# Mutating a minibinder against an ArsR-type protein

The target is a bacterial HTH arsR-type domain-containing protein.

Target sequence: MPEPKDVERCEYMHVHEAIVNQVNQNMPDEEVLYDLAELFKIFGDSTRIKILYVLFESEMCVCDIAQLLGMTQSAISHQLRSLKQSRLVKARREGKTVFYSLADGHVRTILDQGMEHVAELLPLHIL

Starting binder sequence: GFEAAAAGLSPAKRRRYRRIFDRFLASFIRFYREERAAGDDDPELIILEFLLENREALGPPAAAEDFVDAQVGGYLDEAEIIDALDQ

This is the structural model for those sequences.
Amino acid sequence: MPEPKDVERCEYMHVHEAIVNQVNQNMPDEEVLYDLAELFKIFGDSTRIKILYVLFESEMCVCDIAQLLGMTQSAISHQLRSLKQSRLVKARREGKTVFYSLADGHVRTILDQGMEHVAELLPLHIL
Amino acid sequence: GFEAAAAGLSPAKRRRYRRIFDRFLASFIRFYREERAAGDDDPELIILEFLLENREALGPPAAAEDFVDAQVGGYLDEAEIIDALDQ
């Protein structure tokens, strides 16, 4: 009887066809993965992330966001317009004041999970 | 319109504000078309967002904001904006 091998090895020159076939059957359509990548590119900007996190904490008007982040109102408004067109934020008006908030609970969940993941990567002894 | 919103202004201010209004009208129409194409159905919200994005270019906030807001809201009301954009 051949002895079972103690260590299963992945050789870089060989494809593990059973696992590849299983994964291939479960892959989303290429268009769906493209759209997901485009969504994360929107999050991949430090200014947009700061704005999204501000709105994670509270609905806020443009002047208050601008003051909090030390940016001009037109710069903040331009970013919010882009985020609104990407359906990551929504706007409502109250008289002549416009308030922004996260578009839905999915956006909130993405930010929350992203923050949790980043916190796990940080060294615990940073002072 | 502009004449109604400019009522009570001196001739010098009317000329200055006319030039400011004319400069921003073309930008507003382009902005409005982009927002409608993105699915925004609220013309008053689009007007407010335009004013906010152009706040610094409009000069002192209270005077410039009131003038542009009166012009956009009074001269180019919702129906007139839509009609102009459909041409």

Every structure and binding outcome here is a computed prediction, not a measurement.

## Design 1: Glu35Gln/Arg55Val/Glu56Lys

Does Glu35Gln/Arg55Val/Glu56Lys make the binder less effective?

Result: Yes, it is predicted to be less effective.

In the parent sequence, Glu35 on helix 2 forms salt bridges with target Arg81 and Lys84. On helix 3, Glu56 hydrogen-bonds to target Gln73 and Ser74, which Arg55 only grazes. The variant cannot be placed reliably, but trading away two acids and adding a lysine plausibly suits this basic surface poorly.

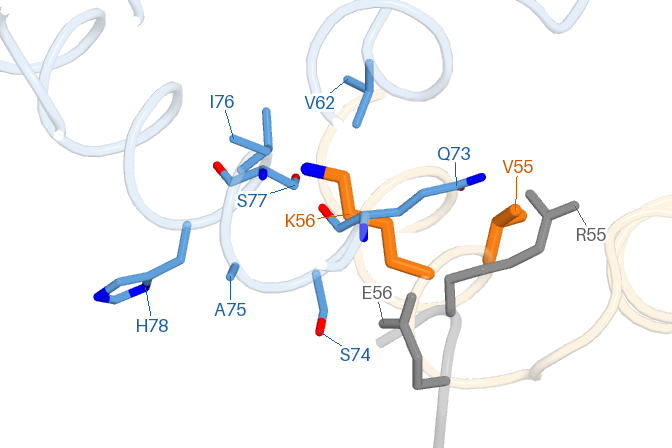
Glu56Lys and Arg55Val overlaid on the parent's pose near target Gln73, Ser74 and His78, with old side chains gray, new ones orange and target residues blue. Only one of the repeated predictions is pictured each time, with dashes for its possible hydrogen bonds; some don't hold up in repeat predictions, and the text doesn't count them.

## Design 2: Glu35Ala/Leu48Glu

Would you expect Glu35Ala/Leu48Glu to loosen the binder's hold?

Result: Yes, the modeled hold loosens.

Leu48, on the binder's helix 3, rests against target Arg93, Lys96 and Val98. Glutamate might seem a match for those charges, but leucine can pack against valine and the hydrocarbon stems of arginine and lysine. Alanine at 35 also removes an acid, and no trustworthy pose emerges to separate the effects.

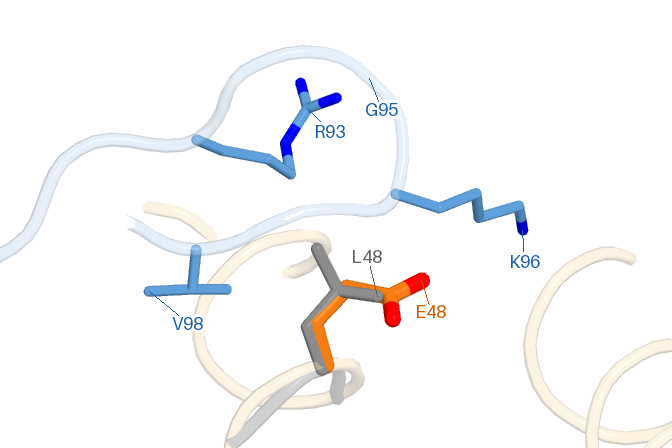
Leu48Glu beside target Arg93, Lys96 and Val98.

## Design 3: Glu35Ala/Glu44Asp

Is Glu35Ala/Glu44Asp a downgrade from the parent sequence?

Result: No, it is predicted to be a lateral move, though its pose is uncertain.

Glu44, on helix 3, pairs with target Arg93, and aspartate preserves its charge. Alanine cannot make Glu35's salt bridges, so these may be dispensable, which casts suspicion on Leu48Glu in the previous design. The parent sequence stays.

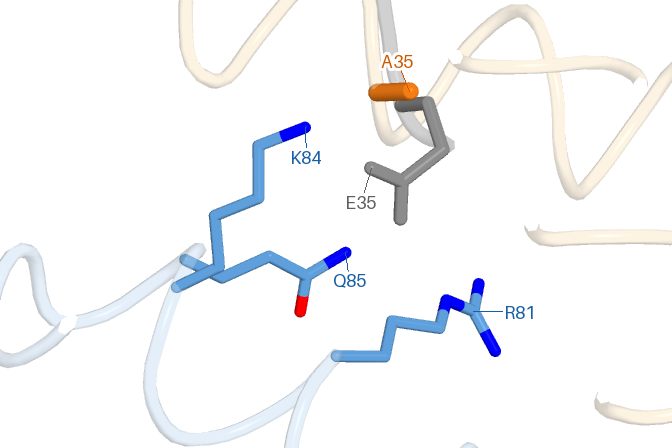
Glu35Ala beside target Arg81, Lys84 and Gln85.

## Design 4: Asp42Tyr/Glu53Thr/Glu56Asn

What is the net effect of Asp42Tyr/Glu53Thr/Glu56Asn?

Result: A net loss in predicted binding.

The binder's loop residue Asp42 pairs with target Arg93, while Glu53 on helix 3 engages target Ser77, His78 and Arg81. All three replacements are neutral, and threonine and asparagine have less reach than glutamate. Weaker charge pairing is a reasonable guess, although the new contacts are unresolved.

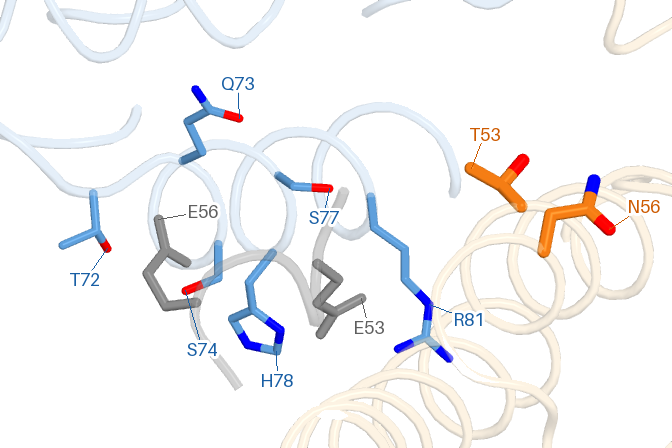
Glu53Thr and Glu56Asn overlaid on the parent's pose near target Ser74, Ser77, His78 and Arg81.

## Design 5: Glu35Ser/Leu52Ala/Leu76Arg

How does Glu35Ser/Leu52Ala/Leu76Arg look for binding?

Result: Promising: predicted binding improves, and this becomes the parent sequence.

Ser35 keeps a hydrogen bond to target Arg81 in place of the salt bridges. On helix 3, Leu52 packs against target Val62 and Val98, whereas alanine only skims the surface. Position 76, on helix 4, has no lasting contact either way, and binder Glu53 loses its salt bridge to Arg81. These contacts do not explain the gain, though smaller side chains may let the helices settle more comfortably.

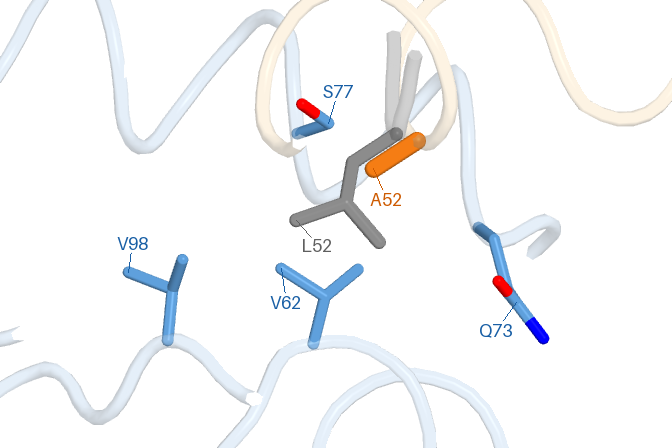
Leu52Ala beside target Val62, Gln73, Ser77 and Val98.

## Design 6: Ala38Ser/Glu44Asp/Arg55Pro

Does Ala38Ser/Glu44Asp/Arg55Pro leave the binder less effective?

Result: No, it is predicted to be about equally effective, and the parent sequence stays.

Asp44 retains the salt bridge to target Arg93, suggesting either acid serves. Ser38, on helix 2, merely brushes target Gln85 and Arg87. Pro55 gives up packing on target Gln73, and binder Glu56 loses its bonds to target Ser74. New helix 4 contacts with target Lys96 may compensate.

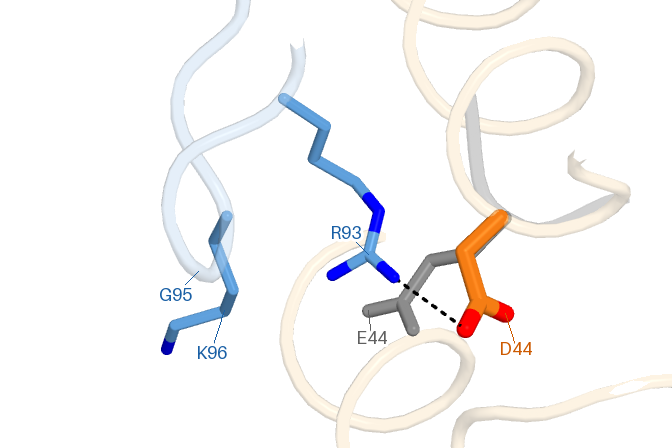
Glu44Asp beside target Arg93 and Lys96.

## Design 7: Glu44Trp/Glu49Met

Should Glu44Trp/Glu49Met loosen the binder's grip?

Result: Yes, the predicted grip loosens.

Trp44 still leans on target Arg93 but cannot form a salt bridge. Met49, also on helix 3, packs against target Lys84, losing glutamate's salt bridge there and its hydrogen bond to target Tyr100. Binder Glu53 takes over from Ser35 in bonding to target Arg81, yet packing seems a poor substitute for the lost polar contacts.

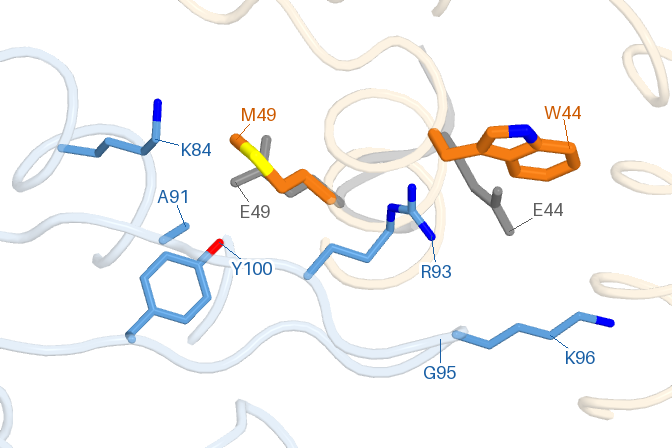
Glu49Met and Glu44Trp beside target Lys84, Arg93 and Tyr100.

## Design 8: Glu34Trp/Ala38Asn/Glu49Val

Should Glu34Trp/Ala38Asn/Glu49Val count as a downgrade?

Result: Yes, a large one in the prediction.

Glu34, on helix 2, pairs with target Arg81, and Glu49 with target Lys84. Hydrophobic replacements can do neither, and valine is also a poor helix former. With no dependable pose, the part played by Asn38 is unknown.

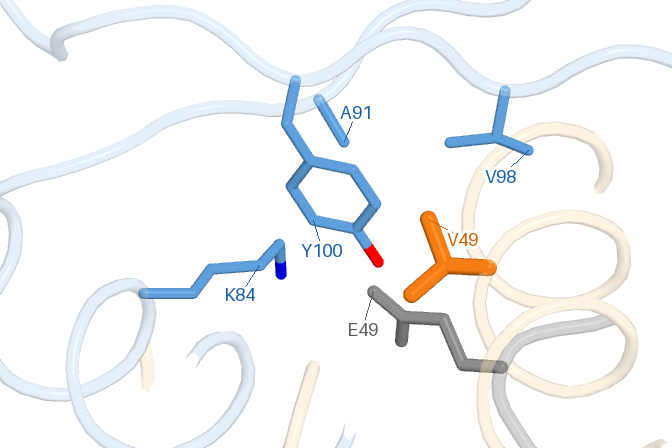
Glu49Val beside target Lys84, Ala91, Val98 and Tyr100.

## Design 9: Ala52Gln/Glu56Leu

What does Ala52Gln/Glu56Leu do to binding overall?

Result: It brings a predicted net loss.

Leucine cannot reproduce Glu56's side-chain hydrogen bonds around target Gln73 and Ser74. Glutamine puts bulk back at 52, this time polar, near target Val62. Either could hurt, and the modeled placement is too uncertain to say which.

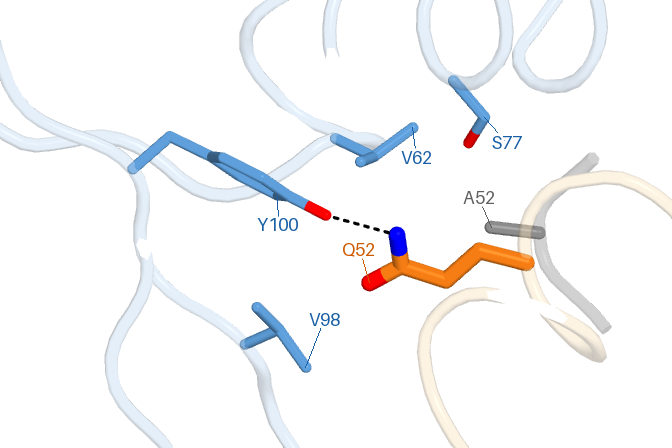
Ala52Gln beside target Val62, Ser77, Val98 and Tyr100.

## Design 10: Phe31Met/Ser35Val/Ala52Gly

How does binding fare with Phe31Met/Ser35Val/Ala52Gly?

Result: Poorly: predicted binding deteriorates sharply.

On helix 2, Phe31 packs against target Arg81 and Ser35 hydrogen-bonds to it. The mutations remove both the ring and the hydroxyl, while glycine may destabilize helix 3. These are inferences, since the variant finds no convincing pose.

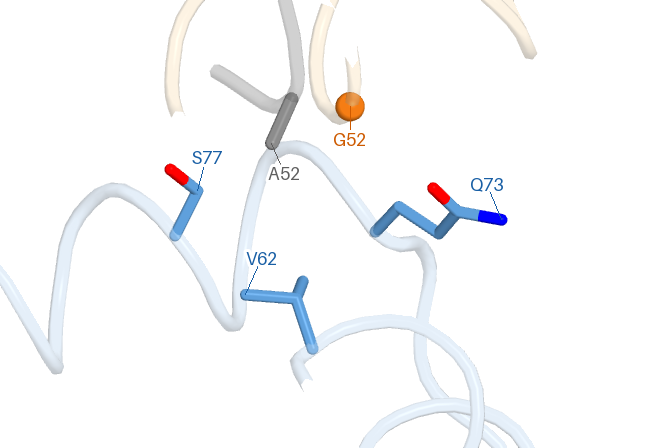
Ala52Gly beside target Val62, Gln73 and Ser77.

## Design 11: Ala38Asp/Val72Ile

Does Ala38Asp/Val72Ile render the binder less effective?

Result: No, it is predicted to be far more effective, and it becomes the parent sequence.

Where alanine hardly reaches target Gln85, Asp38 packs against it and adds a salt bridge and a backbone hydrogen bond with target Arg87. On helix 4, the larger Ile72 reaches target Lys96, as does a new salt bridge from binder Glu65. Binder Arg55 and Glu56 also gain backbone hydrogen bonds with target Ser74. Both mutations extend the interface, so either or both may be responsible.

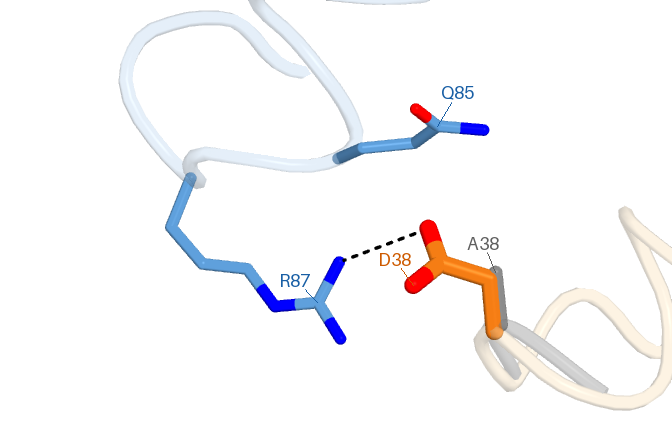
Ala38Asp beside target Gln85 and Arg87.

## Design 12: Glu44Arg/Asn54Leu/Val68Ile

Would Glu44Arg/Asn54Leu/Val68Ile be expected to loosen the hold?

Result: Yes, the computed hold loosens greatly.

Arginine at 44 puts a positive charge where glutamate pairs with target Arg93, making repulsion a likely contributor. In the parent sequence, Asn54 on helix 3 only grazes target Ser74, and Val68 on helix 4 has no stable contact. The variant's own pose is unreliable.

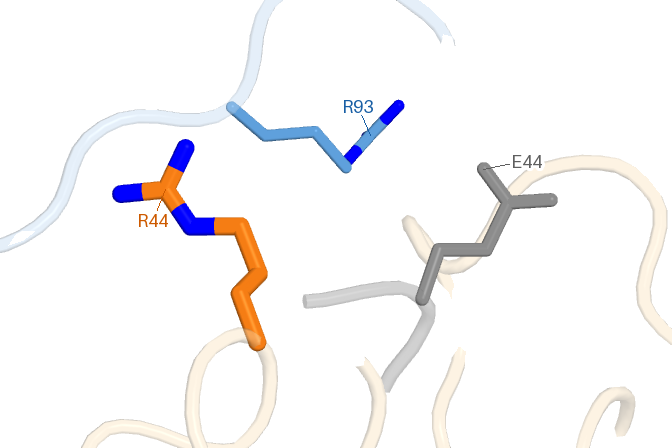
Glu44Arg overlaid on the parent's pose beside target Arg93.

## Design 13: Glu49Pro/Arg55Gln

Is Glu49Pro/Arg55Gln a step down from the parent sequence?

Result: Yes, a steep predicted step down.

Proline cannot make Glu49's bonds to target Lys84 and Tyr100, and it may kink helix 3. Glutamine shortens the side chain that packs on target Gln73. No clear pose emerges, but every design replacing Glu49 has fallen behind, always alongside other mutations.

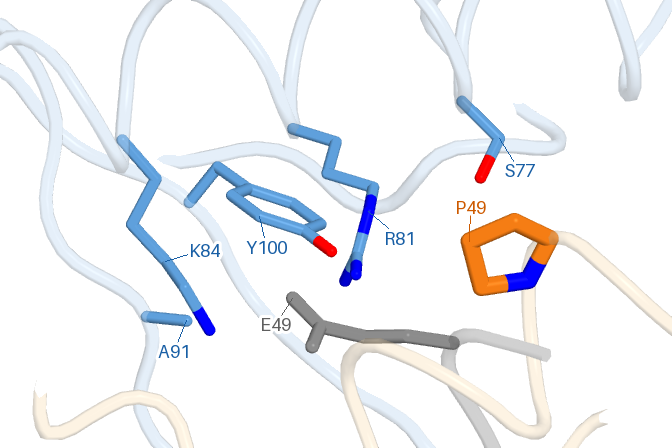
Glu49Pro overlaid on the parent's pose near target Arg81, Lys84 and Tyr100.

## Design 14: Glu3Asp/Asp38Ala/Arg55Tyr

What is the net effect on binding of Glu3Asp/Asp38Ala/Arg55Tyr?

Result: A large predicted loss.

Position 3, on helix 1, makes no regular target contact, and Tyr55 preserves arginine's contacts with target Gln73 and Ser74. Ala38, however, gives up both bonds to target Arg87 and its packing on Gln85. This points toward Asp38 as an anchor, although it is not tested alone.

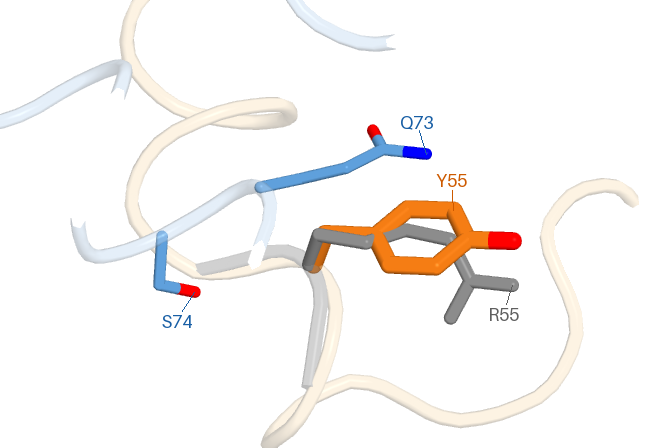
Arg55Tyr beside target Gln73 and Ser74.

## Design 15: Asp40Glu/Leu48Phe

What is the outlook for Asp40Glu/Leu48Phe?

Result: Poor: modeled binding falls steeply.

Glu40, in the binder's loop, keeps the salt bridge to target Lys84. Phe48 still touches target Arg93 and Lys96 but misses Val98. Binder Asp38 gains a hydrogen bond to target Gln85 but loses its salt bridge to Arg87, and two backbone bonds to target Ser74 vanish. The larger side chains may nudge the whole binder out of position.

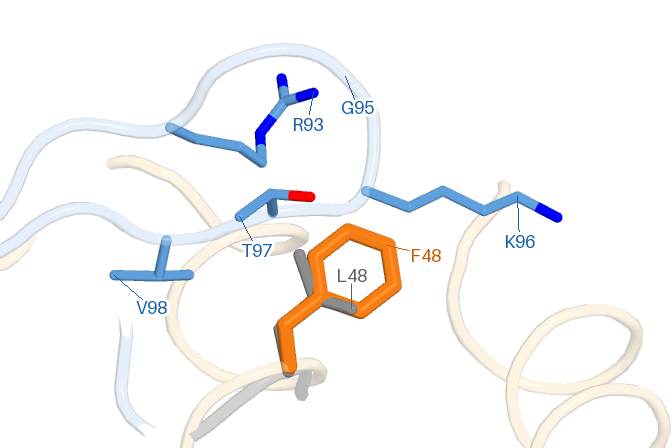
Leu48Phe beside target Arg93, Lys96 and Val98.

## Design 16: Phe31Glu/Asp69Glu

Does Phe31Glu/Asp69Glu make the binder less effective?

Result: Yes, much less effective in the prediction.

Glu69, on helix 4, retains the salt bridge to target Lys96. Glu31 trades the ring's packing on target Arg81 for a salt bridge, but binder Glu34 and Ser35 lose their bonds to that arginine, and Asp38 loses its backbone bond with target Arg87. Despite new helix 3 contacts, another acid here seems to displace existing partners.

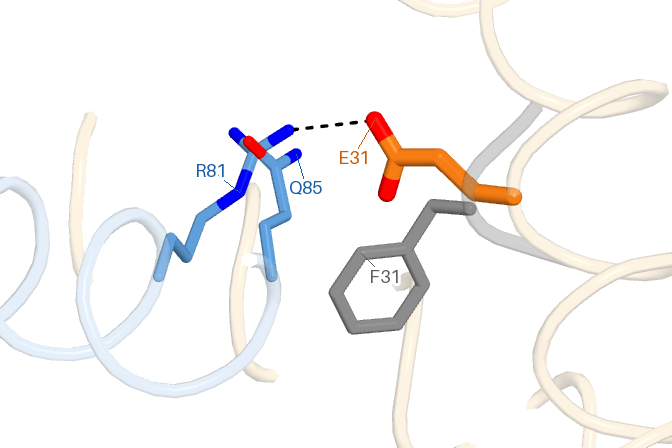
Phe31Glu beside target Arg81 and Gln85, with the parent overlaid on the new pose.

## Design 17: Ala12Glu/Ser35Ala

Would you expect Ala12Glu/Ser35Ala to weaken the grip?

Result: Yes, the predicted grip weakens.

Position 12, on helix 2, has no persistent target contact. Ala35 lacks the hydroxyl that bonds to target Arg81. The binder also loses the salt bridges from Asp38 to target Arg87 and Glu44 to target Arg93, plus Leu45's packing on target Val98. Serine may help hold the binder in register, though an effect of Glu12 cannot be excluded.

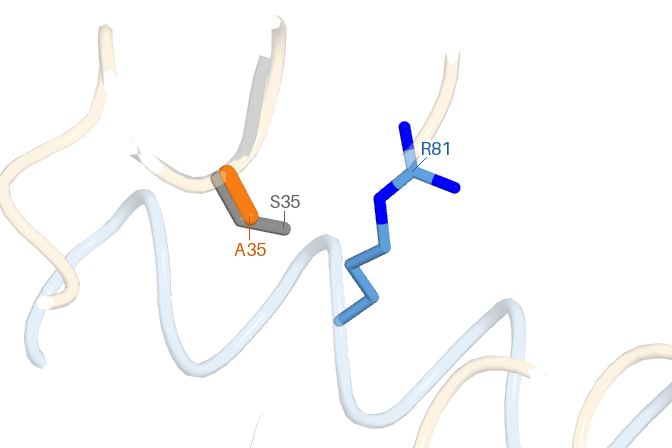
Ser35Ala beside target Arg81.

## The best design and what the target wants

Design 11 is the best overall, carrying Glu35Ser/Ala38Asp/Leu52Ala/Val72Ile/Leu76Arg. It has a confidently modeled interface and is predicted to bind far better than the starting sequence.

Final binder sequence: GFEAAAAGLSPAKRRRYRRIFDRFLASFIRFYRESRADGDDDPELIILEFLAENREALGPPAAAEDFVDAQIGGYRDEAEIIDALDQ

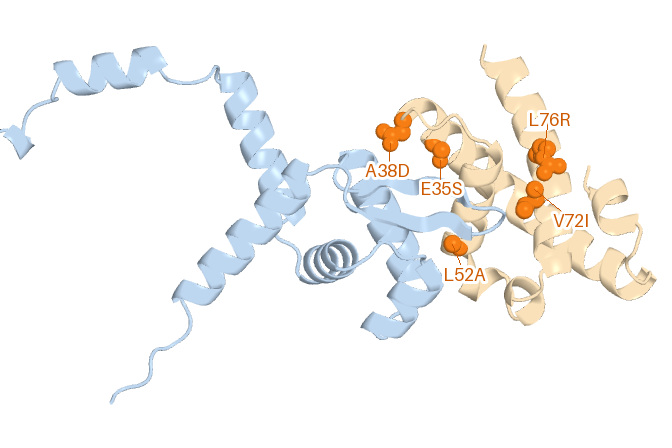
The final complex, with the target pale blue, the binder pale orange and side chains that differ from the start as orange spheres.

Because mutations come in groups, preferences at single positions are inferences. The predictions favor binder acids matched to the target's basic residues: Glu34 to Arg81, Asp38 to Arg87, Asp40 and Glu49 to Lys84, Asp42 and either acid at 44 to Arg93, and Glu65 and Asp69 to Lys96. Binder Glu53 and Glu56 supply hydrogen bonds along the target helix around Ser74 and His78.

Between these charges, the models favor well-fitted hydrophobic side chains on the binder: Phe31 against target Arg81, Leu45 and Leu48 over target Val98, and Ile72 against target Lys96. Small residues appear to suit positions 35 and 52, specifically serine and alanine.

The predictions argue against neutralizing or reversing the paired acids, especially at 38, 44 and 49, and against putting proline at 49 or glycine at 52. They also disfavor enlarging Leu48 or swapping Phe31 or Leu48 for an acid, even with a positive target residue nearby.